Side-chain replacements in a minibinder against a DUF2750 protein

A loop tryptophan distinguished the binding site on the target, a DUF2750 domain-containing protein from Nitrospinaceae, offering a 66-residue minibinder both its ring and its backbone. Nothing here was measured; all structures and outcomes were computed.

Target sequence: MSQEMDENQFQTLIKLDPGQRYRFAIQKFIETEEVWSLAEDQLWAVGQDPMGRQFLPIWPHPDLANRCRTNNWTGYHPRVITLKAWQERWISGIHSANKFISVFPVPKAGAVMVSPERMRRDLDAQMNLGNQ

Starting binder: MTIEERYERFRRAVLELKNERIKRKLLRLLEKYRGSDFMAAGPDDEEGVLVFINSGKDNVELYYVR

Backbone model:
């Protein structure tokens, strides 16, 4: 879903703590079947935390990703990964490279940093709850 | 296994791909980043190939080649 996000929605979401943003994002990924990141052509954004862990940042909405186009990511633009491609290809690729996933980062605040396998389990668990 | 050994192993796997468009793009990346560490699952040319390339300390790039 690529509907524009107004400023009130943005302010409400960025005030959530990282765990709340993570749970919101997981639900939205399933609802929309979309995972958003930042890309330019075939090149995708990569970040690094203070401990040296490298990660792909992802967001539940393109406007949320767009607001994080700062510093090294100013040349990138929101780009969608279908949930199907995410589960079937991206999680495995990130895992094979021994990298992490940063879910719903916001400007100047931390985010949940999760392993690909943990995110796979969380997606599976949420999908099962939705089928009940 | 060394960075050079991982690089050459990935390069050989890329040469076996049947999708000429994906193969050509990956060969261009291999040449552009010669000497870098290529971290990828074995290439699969049905949809695309996810590749992390480490060309130095704190310098990792991610490509999704399709």
């Amino acid at each position: 879903m690529s509907q524009e996000m107004d400023e009130n929605q943005f302010q409400t979401l960025i005030k959530l703590d990282p765990g709340q943003r993570y749970r919101f994002a997981i639900q939205k990924f399933i609802e929309t079947e979309e995972v958003w990141s930042l890309a330019e052509d075939q090149l995708w954004a990569v970040g690094q935390d203070p401990m040296g862990r490298q990660f792909l940042p992802i967001w539940p909405h393109p406007d949320l990703a767009n607001r994080c186009r700062t510093n090294n990511w100013t040349g990138y633009h929101p780009r969608v990964i279908t949930l199907k491609a995410w589960q079937e290809r991206w999680i495995s690729g990130i895992h094979s490279a021994n990298k992490f996933i940063s879910v719903f980062p916001v400007p100047k605040a931390g985010a949940v940093m999760v392993s690909p396998e943990r995110m796979r389990r969380d997606l599976d668990a949420q999908m099962n709850l939705g089928n009940q | 296994m060394t960075i050079e050994e991982r690089y050459e192993r990935f390069r050989r796997a890329v040469l076996e791909l049947k999708n000429e468009r994906i193969k050509r793009k990956l060969l261009r990346l291999l040449e552009k980043y010669r000497g870098s560490d290529f971290m990828a699952a074995g290439p699969d040319d049905e949809e695309g190939v996810l590749v992390f390339i480490n060309s130095g300390k704190d310098n990792v790039e991610l490509y999704y080649v399709r």

Each round tested one replacement on the incumbent, the best design so far.

Round 1 made Y63→I in the binder's third strand, where tyrosine lay against target Q42 and L43. According to the structural model, this greatly decreased binding. No reliable complex emerged, suggesting that isoleucine could not cover this target loop as the ring had.

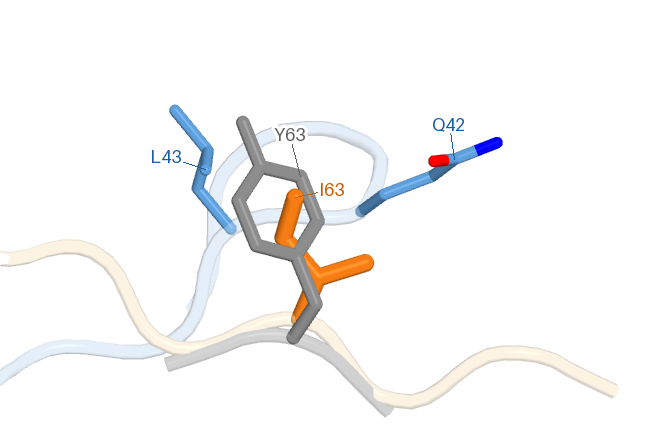
Y63→I beside target Q42 and L43, with the old side chain gray, the new one orange and target residues blue. Here and below, any dashes link polar atoms that lie close in one sampled model; the text counts only contacts that most of the models share.

Round 2 tried L62→S in the same strand. Leucine touched target W44 and V46 and shared a backbone hydrogen bond with W44. Predicted affinity stood far below the incumbent's. The binder could not be placed confidently, probably because small, polar serine left a hydrophobic patch uncovered.

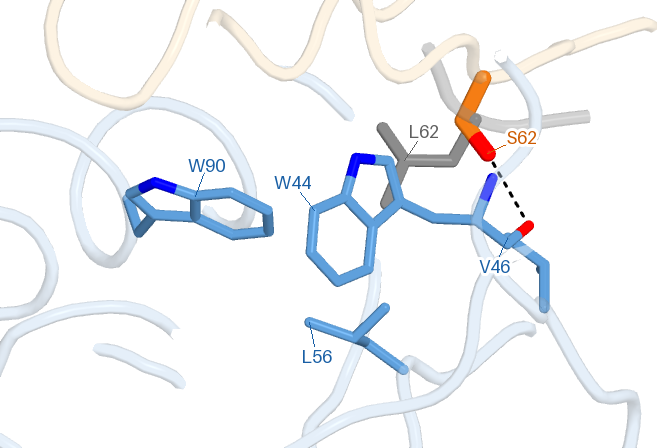
L62→S with target W44, V46, L56 and W90.

Round 3 introduced Y63→V, removing the ring beside target Q42 and L43. The computed verdict was greatly weakened binding. No dependable pose resulted; like isoleucine, valine presumably lacked the ring's reach and flat surface.

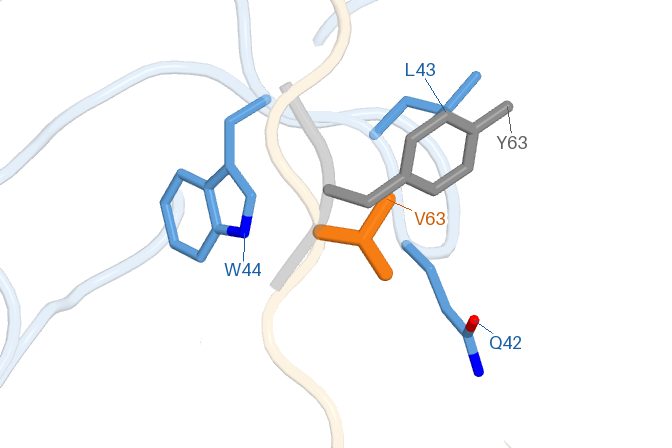
Y63→V with target Q42, L43 and W44.

Round 4 made V60→E at a third-strand contact with target Q54. This sequence was predicted to bind more loosely. The binder shifted, its glutamate hydrogen-bonding to target R89 and W90, while binder M39 lost target K99 and binder F52 lost target I94. The new bonds apparently did not repay the lost packing.

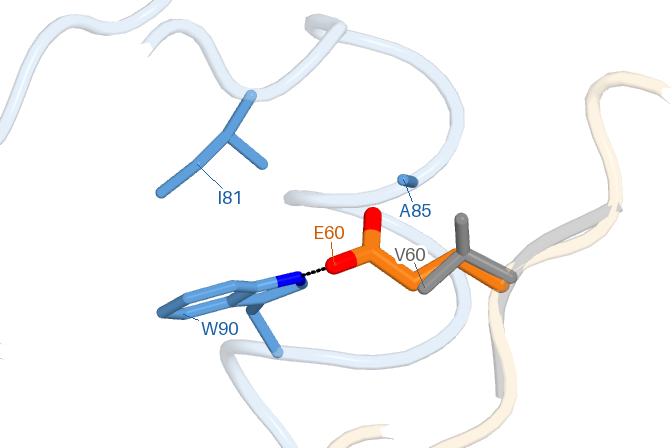
V60→E with target I81, A85 and W90, the old binder superimposed on the new pose.

Round 5 tested L62→A, shortening the side chain against target W44 and V46. For this binder, the replacement was expected to hinder binding. The backbone bond to W44 survived but the packing vanished, implying that the leucine side chain itself contributed.

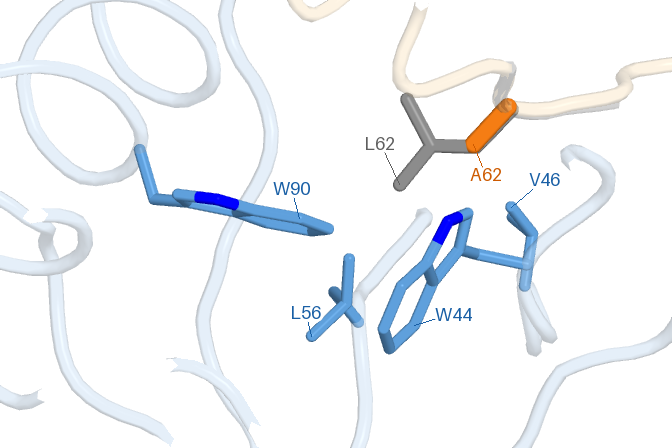
L62→A with target W44, V46, L56 and W90.

Round 6 made D58→N in a binder loop, where aspartate hydrogen-bonded to target Q48. In the model, binding increased, and the variant became the incumbent. Asparagine kept that bond, so the contacts did not explain the gain; a neutral amide may have been cheaper to withdraw from water.

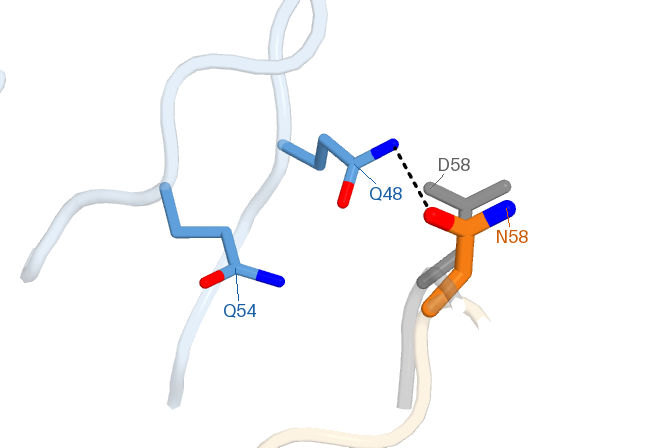
D58→N with target Q48 and Q54.

Round 7 introduced G48→Y at a binder loop glycine that only grazed target R89. Modelled affinity fell far below the incumbent's. No convincing complex formed, perhaps because the loop needed glycine's flexibility or lacked room for a ring.

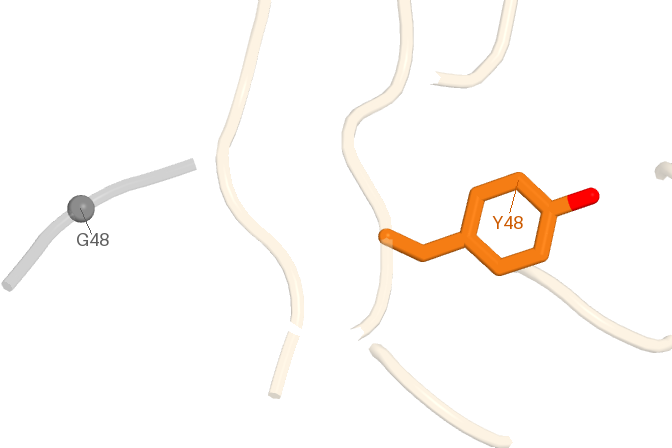
G48→Y superimposed on the earlier pose, with no target residue near enough to draw.

Round 8 tried L50→I in the second strand, where leucine rested on target W90 and G93. The prediction was weakened binding. Isoleucine touched target R89 and W90 but not G93, suggesting that branching nearer the backbone fitted this helix less well.

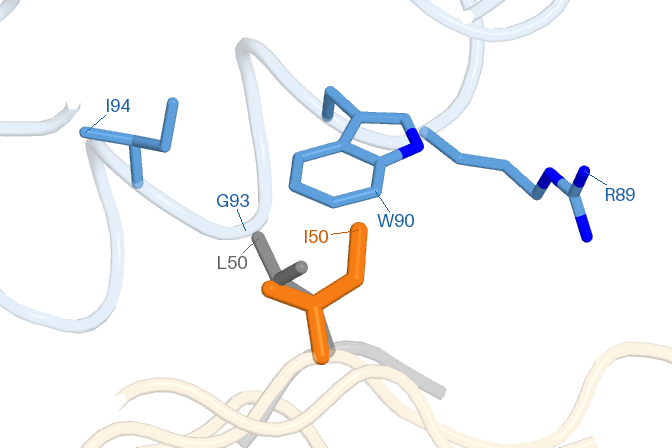
L50→I with target R89, W90, G93 and I94.

Round 9 made F52→Y, also in the second strand, at a ring nestled against target I94, A97 and K99. The resulting sequence was predicted to bind much more loosely. Its placement was uncertain, possibly because the added hydroxyl found neither room nor a partner in this largely nonpolar patch.

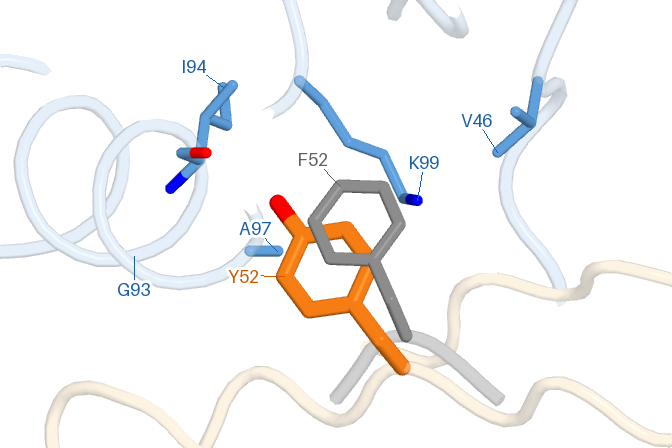
F52→Y with target V46, G93, I94, A97 and K99.

Round 10 tested L62→K at the leucine that met target W44 through both backbone and side chain. The replacement was expected to hinder binding severely. No trustworthy pose remained. Together with serine and alanine, lysine pointed to a need for nonpolar bulk here.

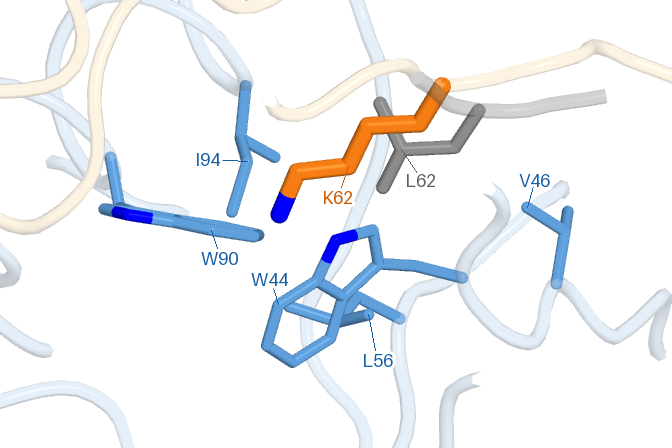
L62→K superimposed on the earlier pose, with target W44, V46, L56, W90 and I94.

Round 11 introduced E61→V in the third strand, where glutamate leaned on target L43. According to the model, binding decreased sharply. The complex could not be modelled reliably, leaving the cause unclear despite valine's usual suitability for strands.

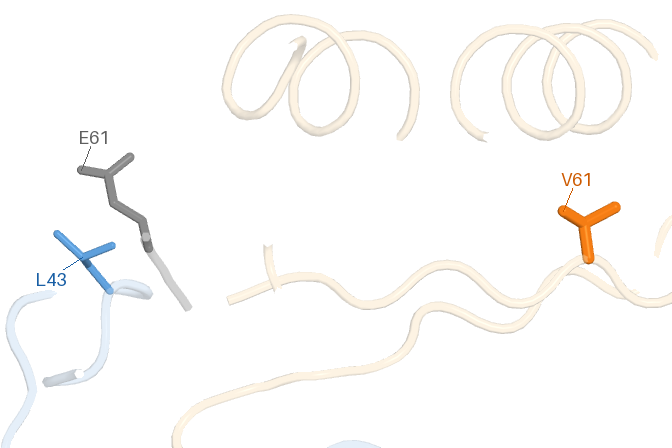
E61→V superimposed on the earlier pose, with target L43.

Round 12 made M39→N in the first strand, where methionine touched target A97 and K99. Predicted affinity rose above the incumbent's, and the replacement was kept. Asparagine retained only A97, but binder N54 gained hydrogen bonds to target Q54 and K99, and binder K57 gained a backbone hydrogen bond to target Q54. Binder D44 lost its salt bridge with target R89. The shorter side chain may have freed K99 for polar pairing.

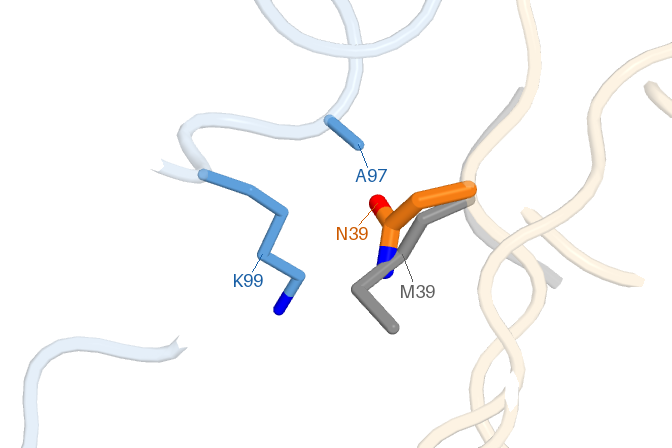
M39→N with target A97 and K99.

Round 13 tried N54→F at the second-strand asparagine bonded to target Q54 and K99. The computed result was greatly weakened binding. No credible arrangement appeared, plausibly because phenylalanine added bulk and could supply neither hydrogen bond.

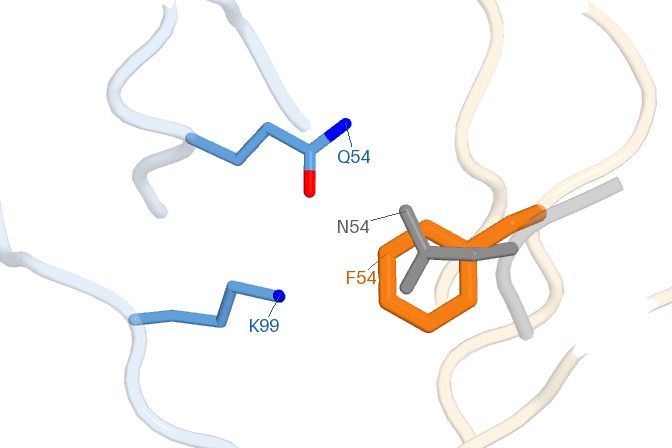
Binder N54→F with target Q54 and K99.

Round 14 tested D45→E at a binder loop aspartate then forming a salt bridge with target R89. This sequence was predicted to bind more loosely. Glutamate held no lasting target contact, and binder K57 lost its bond to target Q54. With charge conserved, the extra length probably misplaced the carboxylate.

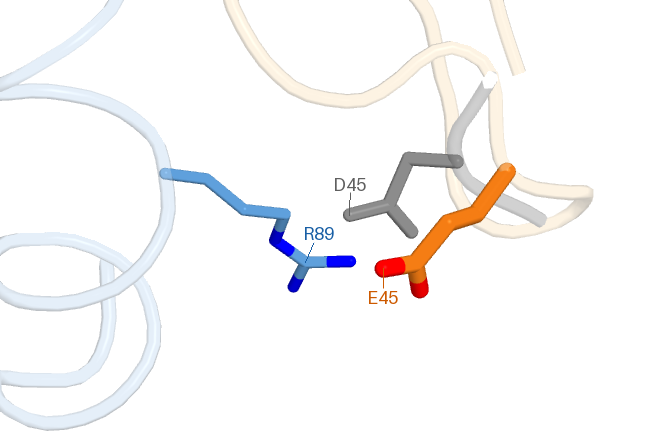
D45→E with target R89.

Round 15 made Y64→Q in the third strand. Tyrosine contacted target W44, R89 and W90, and its backbone bonded to that of target Q42. The replacement was expected to help binding and was carried forward. Glutamine kept the backbone bond and W44 packing, and added a hydrogen bond to W44. Binder D44 regained its salt bridge with target R89, and binder E47 reached target A85 and hydrogen-bonded to W90, although binder L50 lost target G93. Removing the ring may have let the acidic loop settle against the target helix.

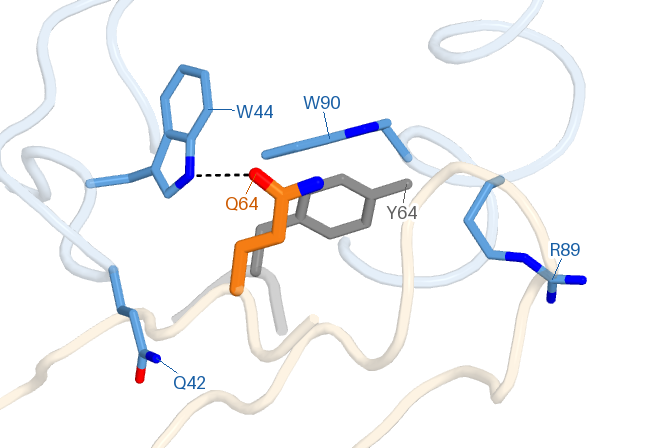
Y64→Q with target Q42, W44, R89 and W90.

Round 16 introduced E47→L in that binder loop, where glutamate lay against target A85, R89 and W90 and hydrogen-bonded to W90. In the model, binding decreased greatly. No pose was well supported, suggesting that nonpolar contact could not substitute for the hydrogen bond and the negative charge near R89.

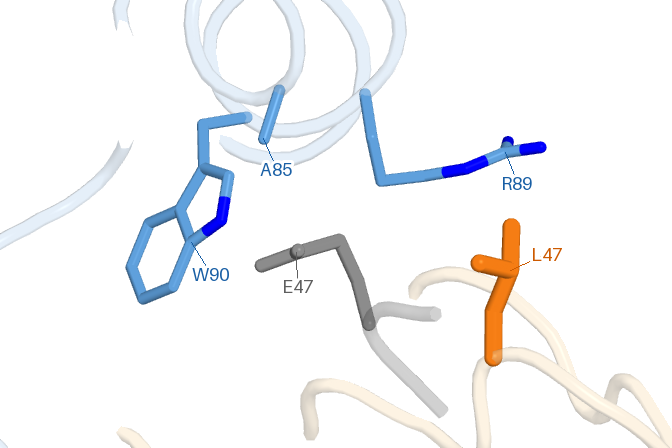
E47→L superimposed on the earlier pose, with target A85, R89 and W90.

Round 17 tried E61→D at a glutamate by then only brushing target L43 and V46. Predicted affinity stood far below the incumbent's. Aspartate rested on L43, but packing was lost between binder E47 and target W90, and between binder Q64 and target W44. The damage therefore seemed indirect, perhaps reflecting aspartate's poor fit to strands.

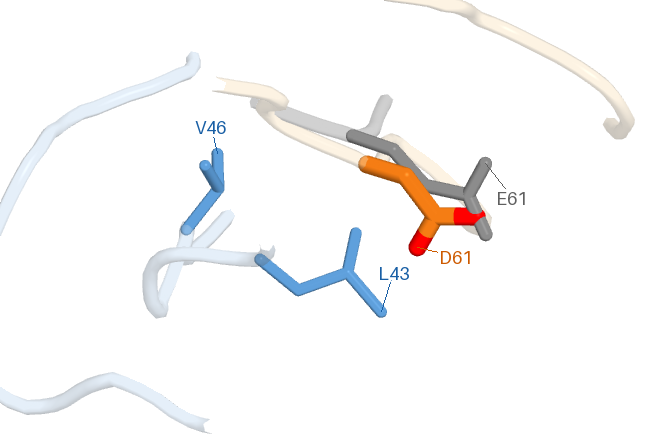
E61→D with target L43 and V46.

Round 18 made E61→P at the same light contact with target L43 and V46. The prediction was severely weakened binding. The binder found no reliable placement, probably because proline distorted the strand beside the backbone bond from binder L62 to target W44.

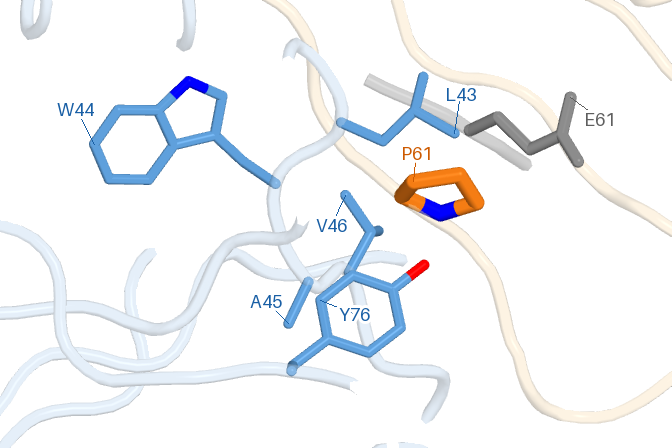
E61→P with target L43, W44, A45, V46 and Y76.

The best design combined D58→N, M39→N and Y64→Q. Its interface was modelled with confidence, and its predicted binding was far better than that of the starting binder.

Final binder: MTIEERYERFRRAVLELKNERIKRKLLRLLEKYRGSDFNAAGPDDEEGVLVFINSGKNNVELYQVR

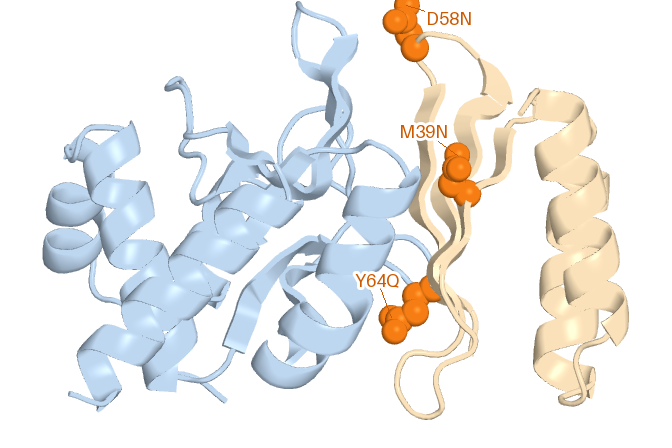
The final complex, with the target pale blue, the binder pale orange and side chains differing from the start as orange spheres.

Overall, the predictions favored a binder strand pairing its backbone with target Q42 and W44. That strand carried leucine at 62 against target W44 and V46, an aromatic ring at 63 over target Q42 and L43, and a hydrogen-bonding glutamine at 64, with valine at 60 and glutamate at 61. Binder L50 and F52 supplied nonpolar packing on the target helix. Around this core, the models preferred asparagines at binder positions 39, 54 and 58, and an acidic loop, including E47, facing target R89 and W90.

The predictions disfavored small or charged residues at binder position 62, branched aliphatic ones at 63, an acid at 60, a ring at 48, and hydrophobic replacements at 47 or 54. Even the conservative L50→I, F52→Y and D45→E fared worse, as did every replacement tried at 61, despite its modest contact with the target.